This site on a histidine kinase from Actinomycetes posed a mixed chemical problem. A helix presented charged side chains beside small alanines, while nearby strands offered aliphatic groups and exposed backbone. A binder had to cover the nonpolar surface without stranding polar groups away from water.

Target sequence: MQSERIDRVIAAVSAVDGVIGLHSAPGVPTTYLPGRIVGGVRLNDSGGKVHVVLELRSALLETAERVRQAASVAAGVPVDVVVGDVAAPESLSSPTPRSEQ

Starting nanobody (VHH): QVQLQESGGGLVQPGGSLRLSCAASGFTSDDAIMSWVRQAPGEGREWVSSIALYDGNIYYADSVKGRFTIARDNVKNTLYLLMDSLKSDDTAVYYCARIDLNAPRLRFKYWGQGTQVTVSS

Here is the predicted structure of the unmutated complex.
Amino acid sequence: MQSERIDRVIAAVSAVDGVIGLHSAPGVPTTYLPGRIVGGVRLNDSGGKVHVVLELRSALLETAERVRQAASVAAGVPVDVVVGDVAAPESLSSPTPRSEQ
Amino acid sequence: QVQLQESGGGLVQPGGSLRLSCAASGFTSDDAIMSWVRQAPGEGREWVSSIALYDGNIYYADSVKGRFTIARDNVKNTLYLLMDSLKSDDTAVYYCARIDLNAPRLRFKYWGQGTQVTVSS
């Protein structure tokens, strides 16, 4: 199912250390599902694209490669990654969960 | 007001079993994905398993498929991870995490504190 593949990719990509989230901006790849519009990811039968926001850190290319691998495994097809933005770690994070470091 | 709290981690021998629990409180919508994510010492985080709350579909990483089972108790608002046939490379802190699907940015916004699982010979 397309929604299953999309949700699997969302979870796998979001779990990669150094990923702030999917990029939600005009022009990002977008998937239209019944009752849902999903920004930052688009998949088809032979490939896909994800746009992410990454933490500003020295290993950005390594993080992007880990996103590409995680997304491709989750999707079952090769997925291209675009780093749509880079941001400082969120300073509003509660001390008792830290989603980024 | 919202909270995720994991429990059930521990020390276990290879081939052993554990059940992790994640108590969720204060959440009012099932437009969400609940997940288990783990982090081994010195490594990045690794997605383990998810359940989409709106339709109950369940997903596993290849590394745990056939050994781990995710389950949800809607009455108790509790997510479980039943781990069987544990291996030394399953040693990690296991986190419960949630993505709200209605949020403008899709990400794991909510995380528990984590529970340590150690598989040691």
């Amino acid at each position: 199912m397309q929604s299953e593949r999309i949700d699997r990719v969302i979870a796998a990509v979001s779990a990669v250390d150094g990923v702030i989230g999917l990029h939600s901006a005009p022009g990002v790849p977008t998937t239209y599902l019944p009752g849902r519009i999903v920004g930052g990811v688009r998949l088809n039968d032979s490939g896909g694209k994800v746009h992410v926001v990454l933490e500003l850190r020295s290993a950005l290319l390594e993080t992007a490669e880990r996103v590409r691998q995680a997304a491709s495994v989750a999707a079952g097809v090769p997925v291209d990654v675009v780093v749509g933005d880079v941001a400082a770690p969120e300073s509003l994070s509660s001390p008792t969960p830290r989603s980024e470091q | 007001q919202v909270q995720l709290q994991e429990s059930g981690g521990g020390l276990v021998q290879p081939g052993g079993s554990l059940r992790l629990s994640c108590a969720a409180s204060g959440f009012t919508s099932d437009d969400a994905i609940m997940s288990w994510v783990r982090q081994a010492p010195g490594e990045g985080r690794e997605w383990v398993s998810s359940i989409a709350l709106y339709d109950g579909n369940i997903y596993y990483a290849d590394s745990v498929k056939g050994r781990f089972t995710i389950a949800r108790d809607n009455v108790k608002n509790t997510l479980y991870l039943l781990m069987d046939s544990l291996k030394s490379d399953d040693t990690a802190v296991y986190y419960c995490a949630r993505i709200d699907l209605n949020a403008p940015r899709l990400r794991f916004k909510y995380w528990g504190q984590g529970t340590q699982v150690t598989v040691s010979s």

Every structure and binding effect described here, however plausible, was computed rather than measured. Each candidate was made from the incumbent, the best design so far. Substitutions always refer to the nanobody, whose numbering is sequential and follows no antibody scheme.

## Candidate 1: I33H

In CDR1, I33 rested against target D7. The prediction was that I33H, if tested, should come out far behind the incumbent. No reliable binding pose emerged, perhaps because a flat, polar imidazole fitted poorly where an aliphatic group had been.

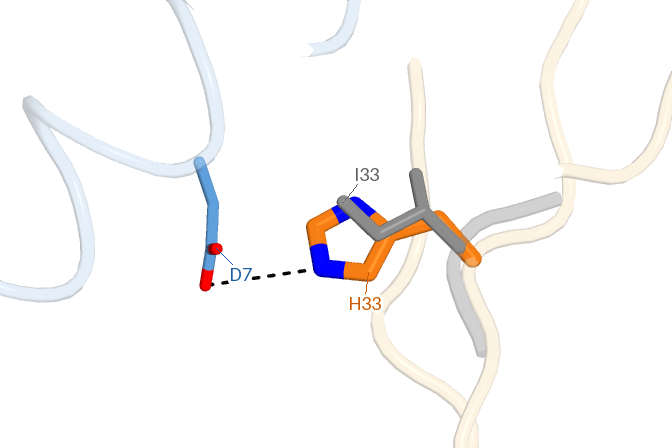
I33H beside target D7, with the old side chain in gray, the new one in orange and target residues in blue. Here and below, any dashes link polar atoms that lie close in one sampled model; a bond that most other predictions lack is treated as absent in the text.

## Candidate 2: I99L, L101A, R105T

In CDR3, I99 touched target I10, L101 grazed target R36, and R105 lay along target I20 and G21. The predicted effect of these substitutions was reduced target engagement. L99 and A101 kept their predecessors' contacts, but T105 only brushed target L22 and S24. The pose shifted, bringing binder D55 near target D7. Lost strand packing and repulsion between these acids may both have contributed.

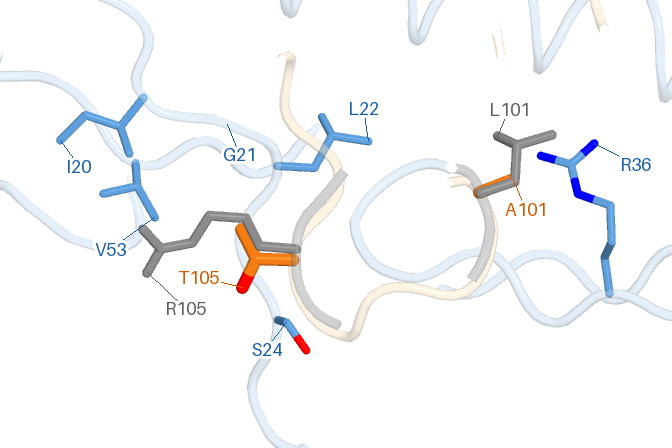
R105T and L101A with target I20, G21, L22, S24 and R36.

## Candidate 3: I33L

I33, against target D7, was exchanged for its isomer leucine. The model classed this substitution as affinity-enhancing, and the candidate became the incumbent. L33 retained target D7 and also reached target I10, while binder R107 gained a salt bridge with target E90. Moving the branch farther from the backbone probably extended the nonpolar contact with the helix.

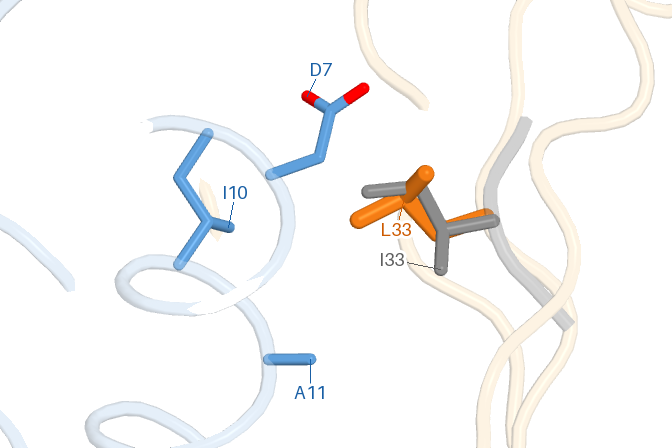
I33L with target D7, I10 and A11.

## Candidate 4: P104I, R105G, F108K

The backbone of P104 hydrogen-bonded to target S24, R105 touched target I20, G21 and V53, and F108 covered target A11, S14 and A15. In the model, this variant behaved as a severely compromised binder. It could not be placed with confidence. Losing proline and adding glycine may have loosened CDR3, and lysine brought charge to a largely nonpolar patch, but these effects could not be separated.

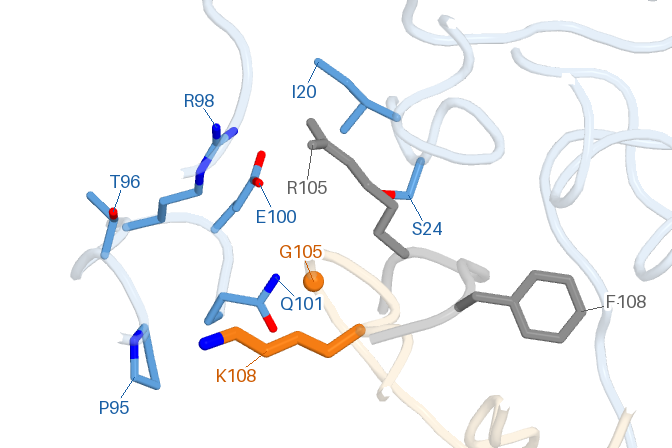
R105G and F108K overlaid on the earlier pose, with target residues including I20, S24 and E100.

## Candidate 5: Y59W

In CDR2, Y59 leaned on target E4, D7 and R8. According to the model, Y59W likely enhanced binding, and it was carried forward with I33L. W59 stayed against target D7 and R8, while binder N57 took up contact with target E4. Binder W47 lost its contacts with target R8, A11 and A12. The broader indole may have compensated by better covering the long arginine side chain.

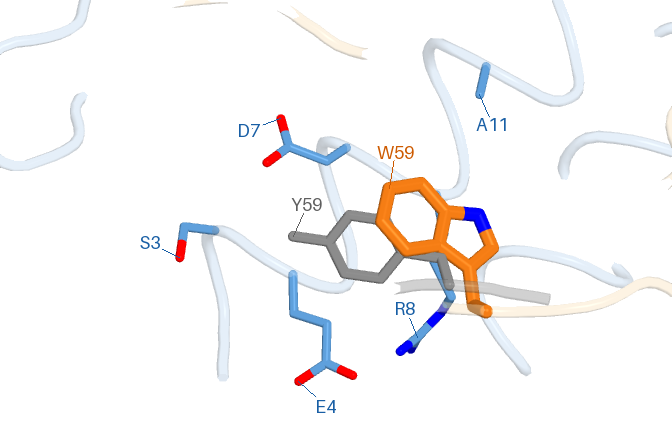
Y59W with target S3, E4, D7, R8 and A11.

## Candidate 6: L106R

In CDR3, L106 nestled against target I10 and L22, and its backbone hydrogen-bonded to that of L22. L106R was expected to trail the incumbent by a wide margin. Arginine kept the packing, reached target V38 and formed hydrogen bonds with target S14 and the I37 backbone. However, the backbone pairing with L22 disappeared, as did the bond from binder P104 to target S24. The new contacts apparently could not repay those losses and the cost of placing charge among hydrophobic residues.

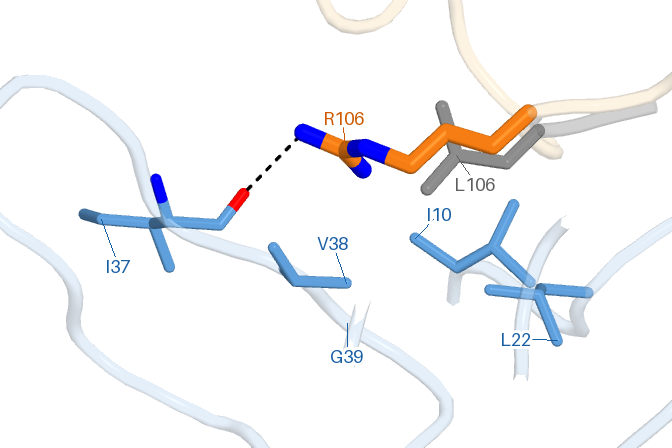
L106R with target I10, L22, I37, V38 and G39.

## Candidate 7: A52Y

A52, in CDR2, made only glancing contact with target D7. With A52Y, computed target engagement fell sharply. Tyrosine merely skimmed target D7 and R36, while binder Y54 lost its hydrogen bonds to both. The small alanine had probably left room for that neighbor to sit properly.

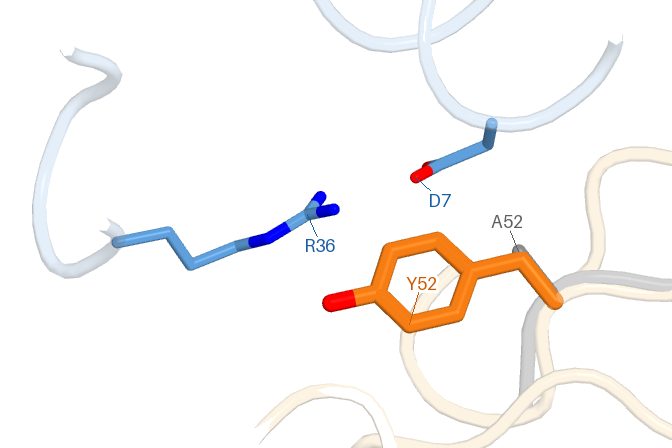
A52Y with target D7 and R36.

## Candidate 8: S35L

S35, in CDR1, lay just within reach of target A11. The prediction classed S35L as strongly affinity-reducing. No dependable complex was obtained. A light contact need not mean spare room, and leucine may have been too bulky to let the helix approach.

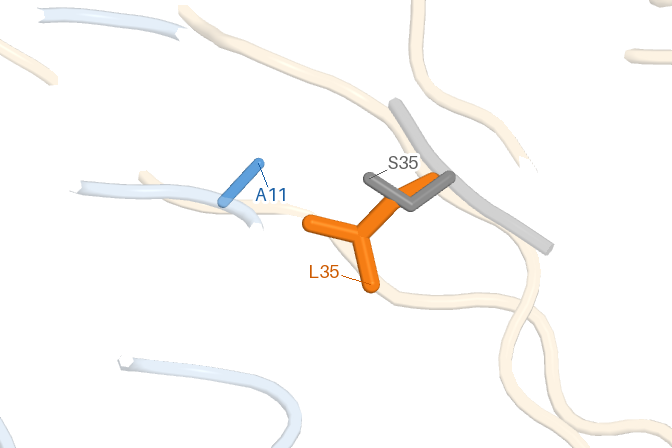
S35L beside target A11.

## Candidate 9: L106Y

Tyrosine replaced L106, which touched target I10 and L22 and paired with the L22 backbone. The variant was modelled as a weaker binder than the incumbent. Y106 preserved those interactions and added target V38, but binder R105 lost its packing against target I20 and G21, and binder R107 against I20. Accommodating the ring seemed to pull the adjoining loop residues off the strand.

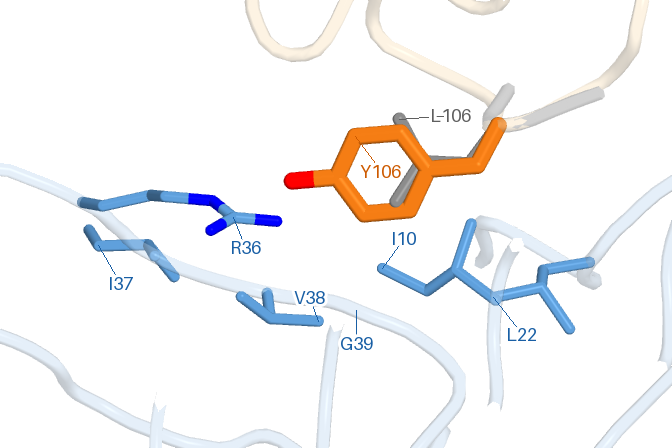
L106Y with target I10, L22 and R36 through G39.

## Candidate 10: I99M, P104N, R105L

I99 contacted target I10, the P104 backbone bonded to target S24, and R105 lay over target I20 and G21. By the model's account, these substitutions likely diminished binding greatly. M99 and N104 kept the old contacts, whereas L105 held only target G21. The pose moved: binder L33 gained target A11, but binder Y54 lost its bond to target R36 and binder L106 left target I10. The damage probably spread through this repositioning, with no single substitution identifiable as the cause.

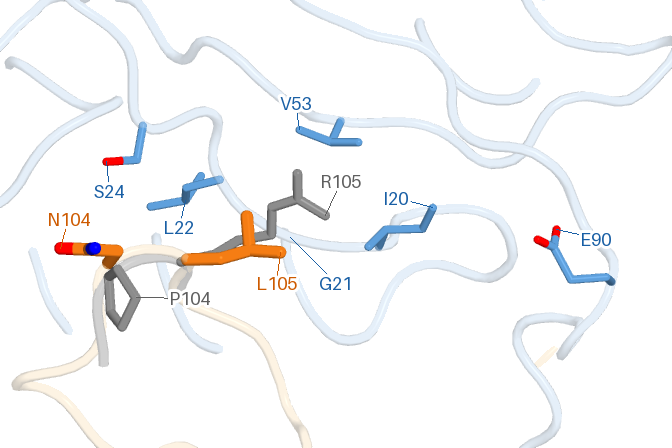
R105L and P104N with target I20, G21, L22 and S24.

## Candidate 11: N57R, R105K, L106W

N57, in CDR2, touched and hydrogen-bonded to target E4, R105 covered target I20 and G21, and L106 sat against target I10 and L22. This combination was predicted to finish far behind the incumbent. Its pose was too uncertain for contacts to be read. Tryptophan's bulk was a plausible culprit, although either accompanying substitution could have contributed.

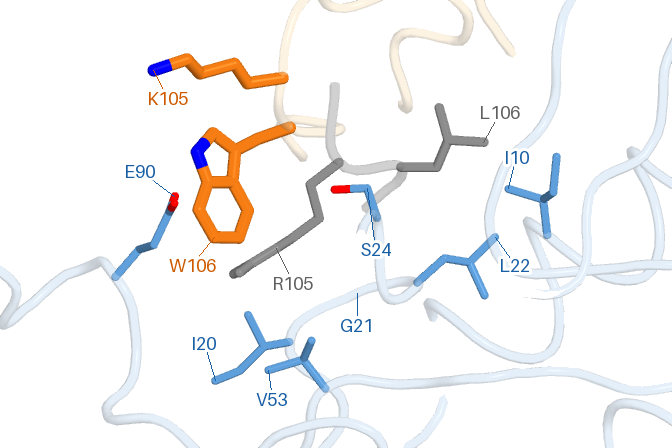
L106W and R105K overlaid on the earlier pose, with target I10, I20, G21 and L22.

## Candidate 12: L106D

Aspartate took the place of L106 beside target I10 and L22. The computed effect was a steep drop in target engagement. No convincing pose was found. Although close to leucine in size, aspartate would have had to shed water from its carboxylate among nonpolar groups, probably at a heavy cost.

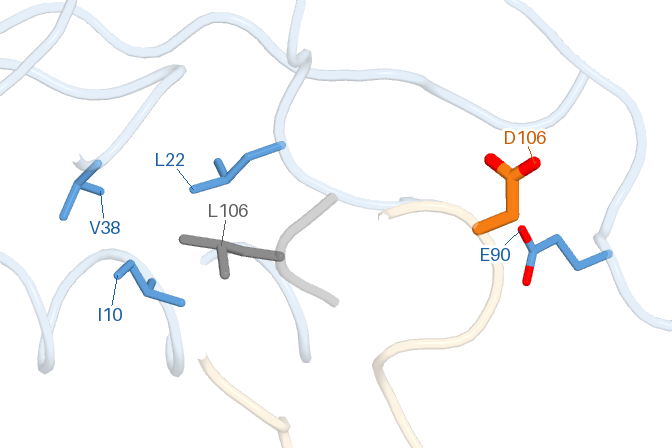
L106D overlaid on the earlier pose, with target I10, L22, V38 and E90.

## Candidate 13: R105L, R107K, F108I

R105 contacted target I20 and G21, R107 touched target I20 and formed a salt bridge with target E90, and F108 spanned target A11, S14 and A15. The model classed this set as strongly affinity-reducing. L105 retained only target G21, K107 grazed the target without the salt bridge, and I108 no longer reached target A11. Conserving charge or hydrophobicity was apparently insufficient when shape and reach changed.

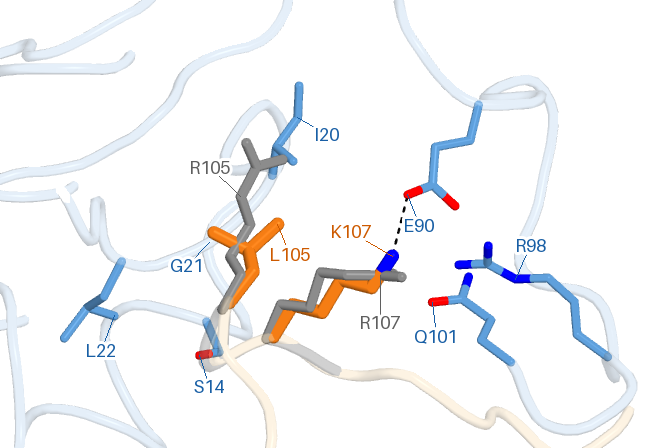
R105L and R107K with target S14, I20, G21, L22 and E90.

## Candidate 14: L106F

L106, with its contacts to target I10 and L22, became phenylalanine. The variant behaved computationally as a much poorer binder. In a shifted pose, F106 lay on target I20 and gave up the backbone pairing. Binder Y54, I99 and L101 found new packing, but I99 lost target I10, P104 its bond to target S24, and R105 its hold on target I20. Rigid rings seemed to fit this position less well than leucine, though why phenylalanine disturbed the pose more than tyrosine was unclear.

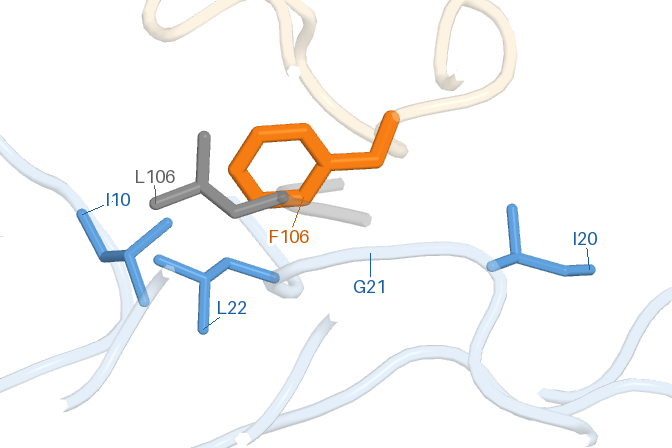
L106F with target I10, I20, G21 and L22, the old binder overlaid on the new pose.

## Candidate 15: N57D, L101H, F108L

N57 hydrogen-bonded to target E4, L101 brushed target D7, I10 and R36, and F108 covered target A11, S14 and A15. The model suggested that these substitutions likely weakened binding severely. It gave no trustworthy pose. Repulsion between the new aspartate and target E4, or loss of the aromatic ring over the helix, could have been responsible, but neither was tested alone.

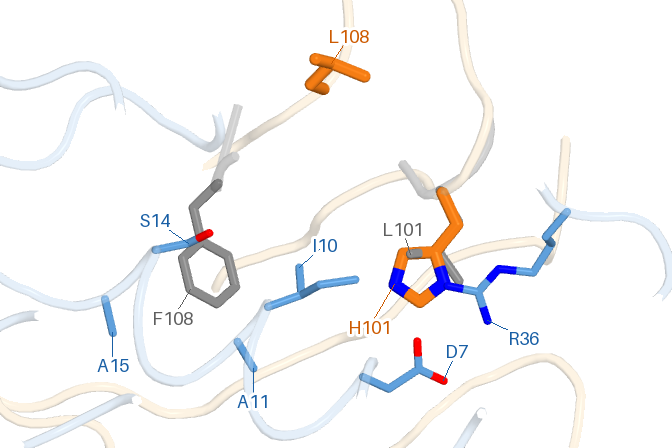
F108L and L101H overlaid on the earlier pose, with target D7, I10, A11, S14, A15 and R36.

## Candidate 16: D55N, I58T, F108Y

D55 and I58, in CDR2, had no persistent target contact, while F108 rested on target A11, S14 and A15. This candidate was predicted to come out ahead, and all three substitutions joined the incumbent. Y108 preserved the ring's packing and added a hydrogen bond to the backbone of target A11. N55 and T58 still made no lasting contact. The new bond was the most visible explanation, but removing a negative charge in the vicinity of target D7 may also have helped, so the credit remained with the group.

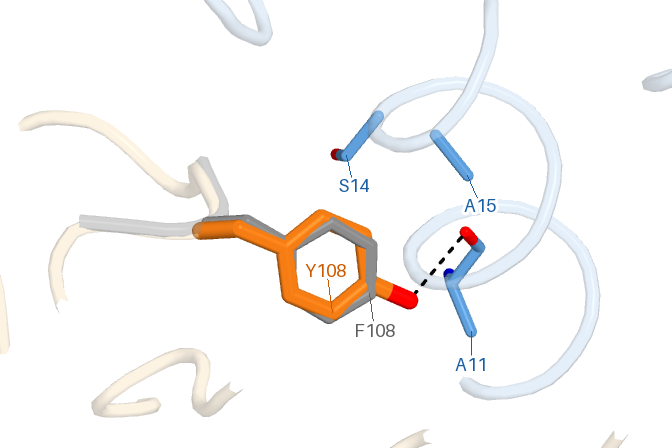
F108Y with target A11, S14 and A15.

## Candidate 17: R105Q

Glutamine replaced R105, which lay along target I20 and G21. Predicted target engagement was comparable to that of the incumbent, which was retained. Q105 only skimmed target I20, L22, S24 and V53. Binder R45 gained hydrogen bonds to the backbone of target V16 and V19, and binder W47 reached target A12, while binder N57 let go of target E4. These changes may have cancelled out, and positive charge at position 105 appeared dispensable.

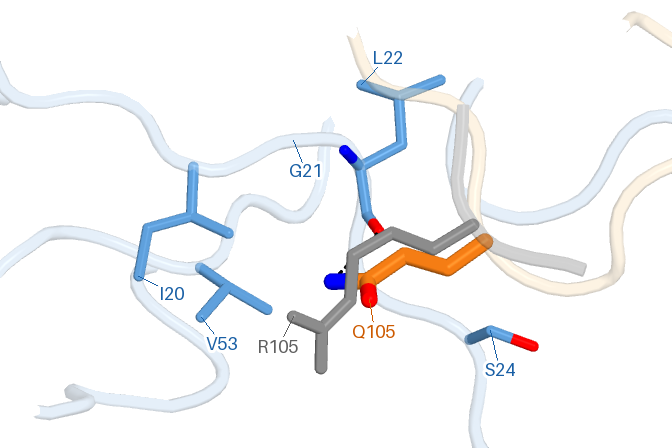
R105Q with target I20, G21, L22, S24 and V53.

## The resulting design

Candidate 16 was the best overall, carrying I33L, D55N, I58T, Y59W and F108Y. It was predicted to bind far better than the starting nanobody, with a confidently modelled interface.

Final sequence: QVQLQESGGGLVQPGGSLRLSCAASGFTSDDALMSWVRQAPGEGREWVSSIALYNGNTWYADSVKGRFTIARDNVKNTLYLLMDSLKSDDTAVYYCARIDLNAPRLRYKYWGQGTQVTVSS

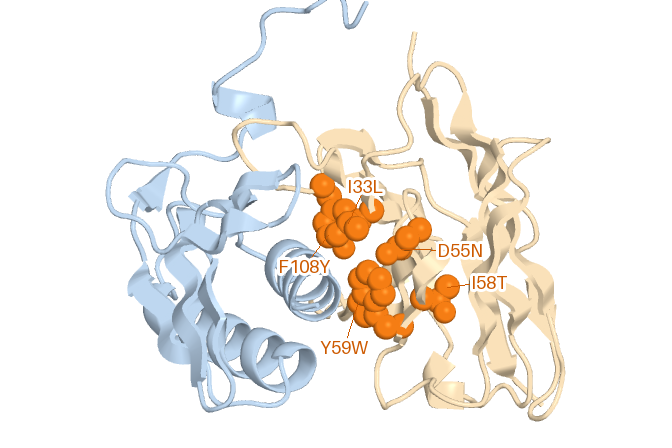
The final complex, with the target in pale blue, the binder in pale orange and side chains that differ from the start as orange spheres.

Along the target helix, the predictions favored leucine at binder position 33 against D7 and I10, tryptophan at 59 over D7 and R8, and an aromatic ring at 108 over A11, S14 and A15, with tyrosine in the best combination. Polar links surrounded this packing, joining binder Y54 to target D7 and R36, binder N57 to target E4, and framework R45 to target D17.

At the target strand, they favored leucine at binder position 106, fitted against I10 and L22 with its backbone pairing intact. Binder P104 bonded to target S24 nearby, and position 105 accepted arginine or glutamine. The predictions argued against charged or aromatic residues at 106, histidine at 33 and added bulk at 35 or 52. Changing several CDR3 residues at once also fared poorly whenever it was tried.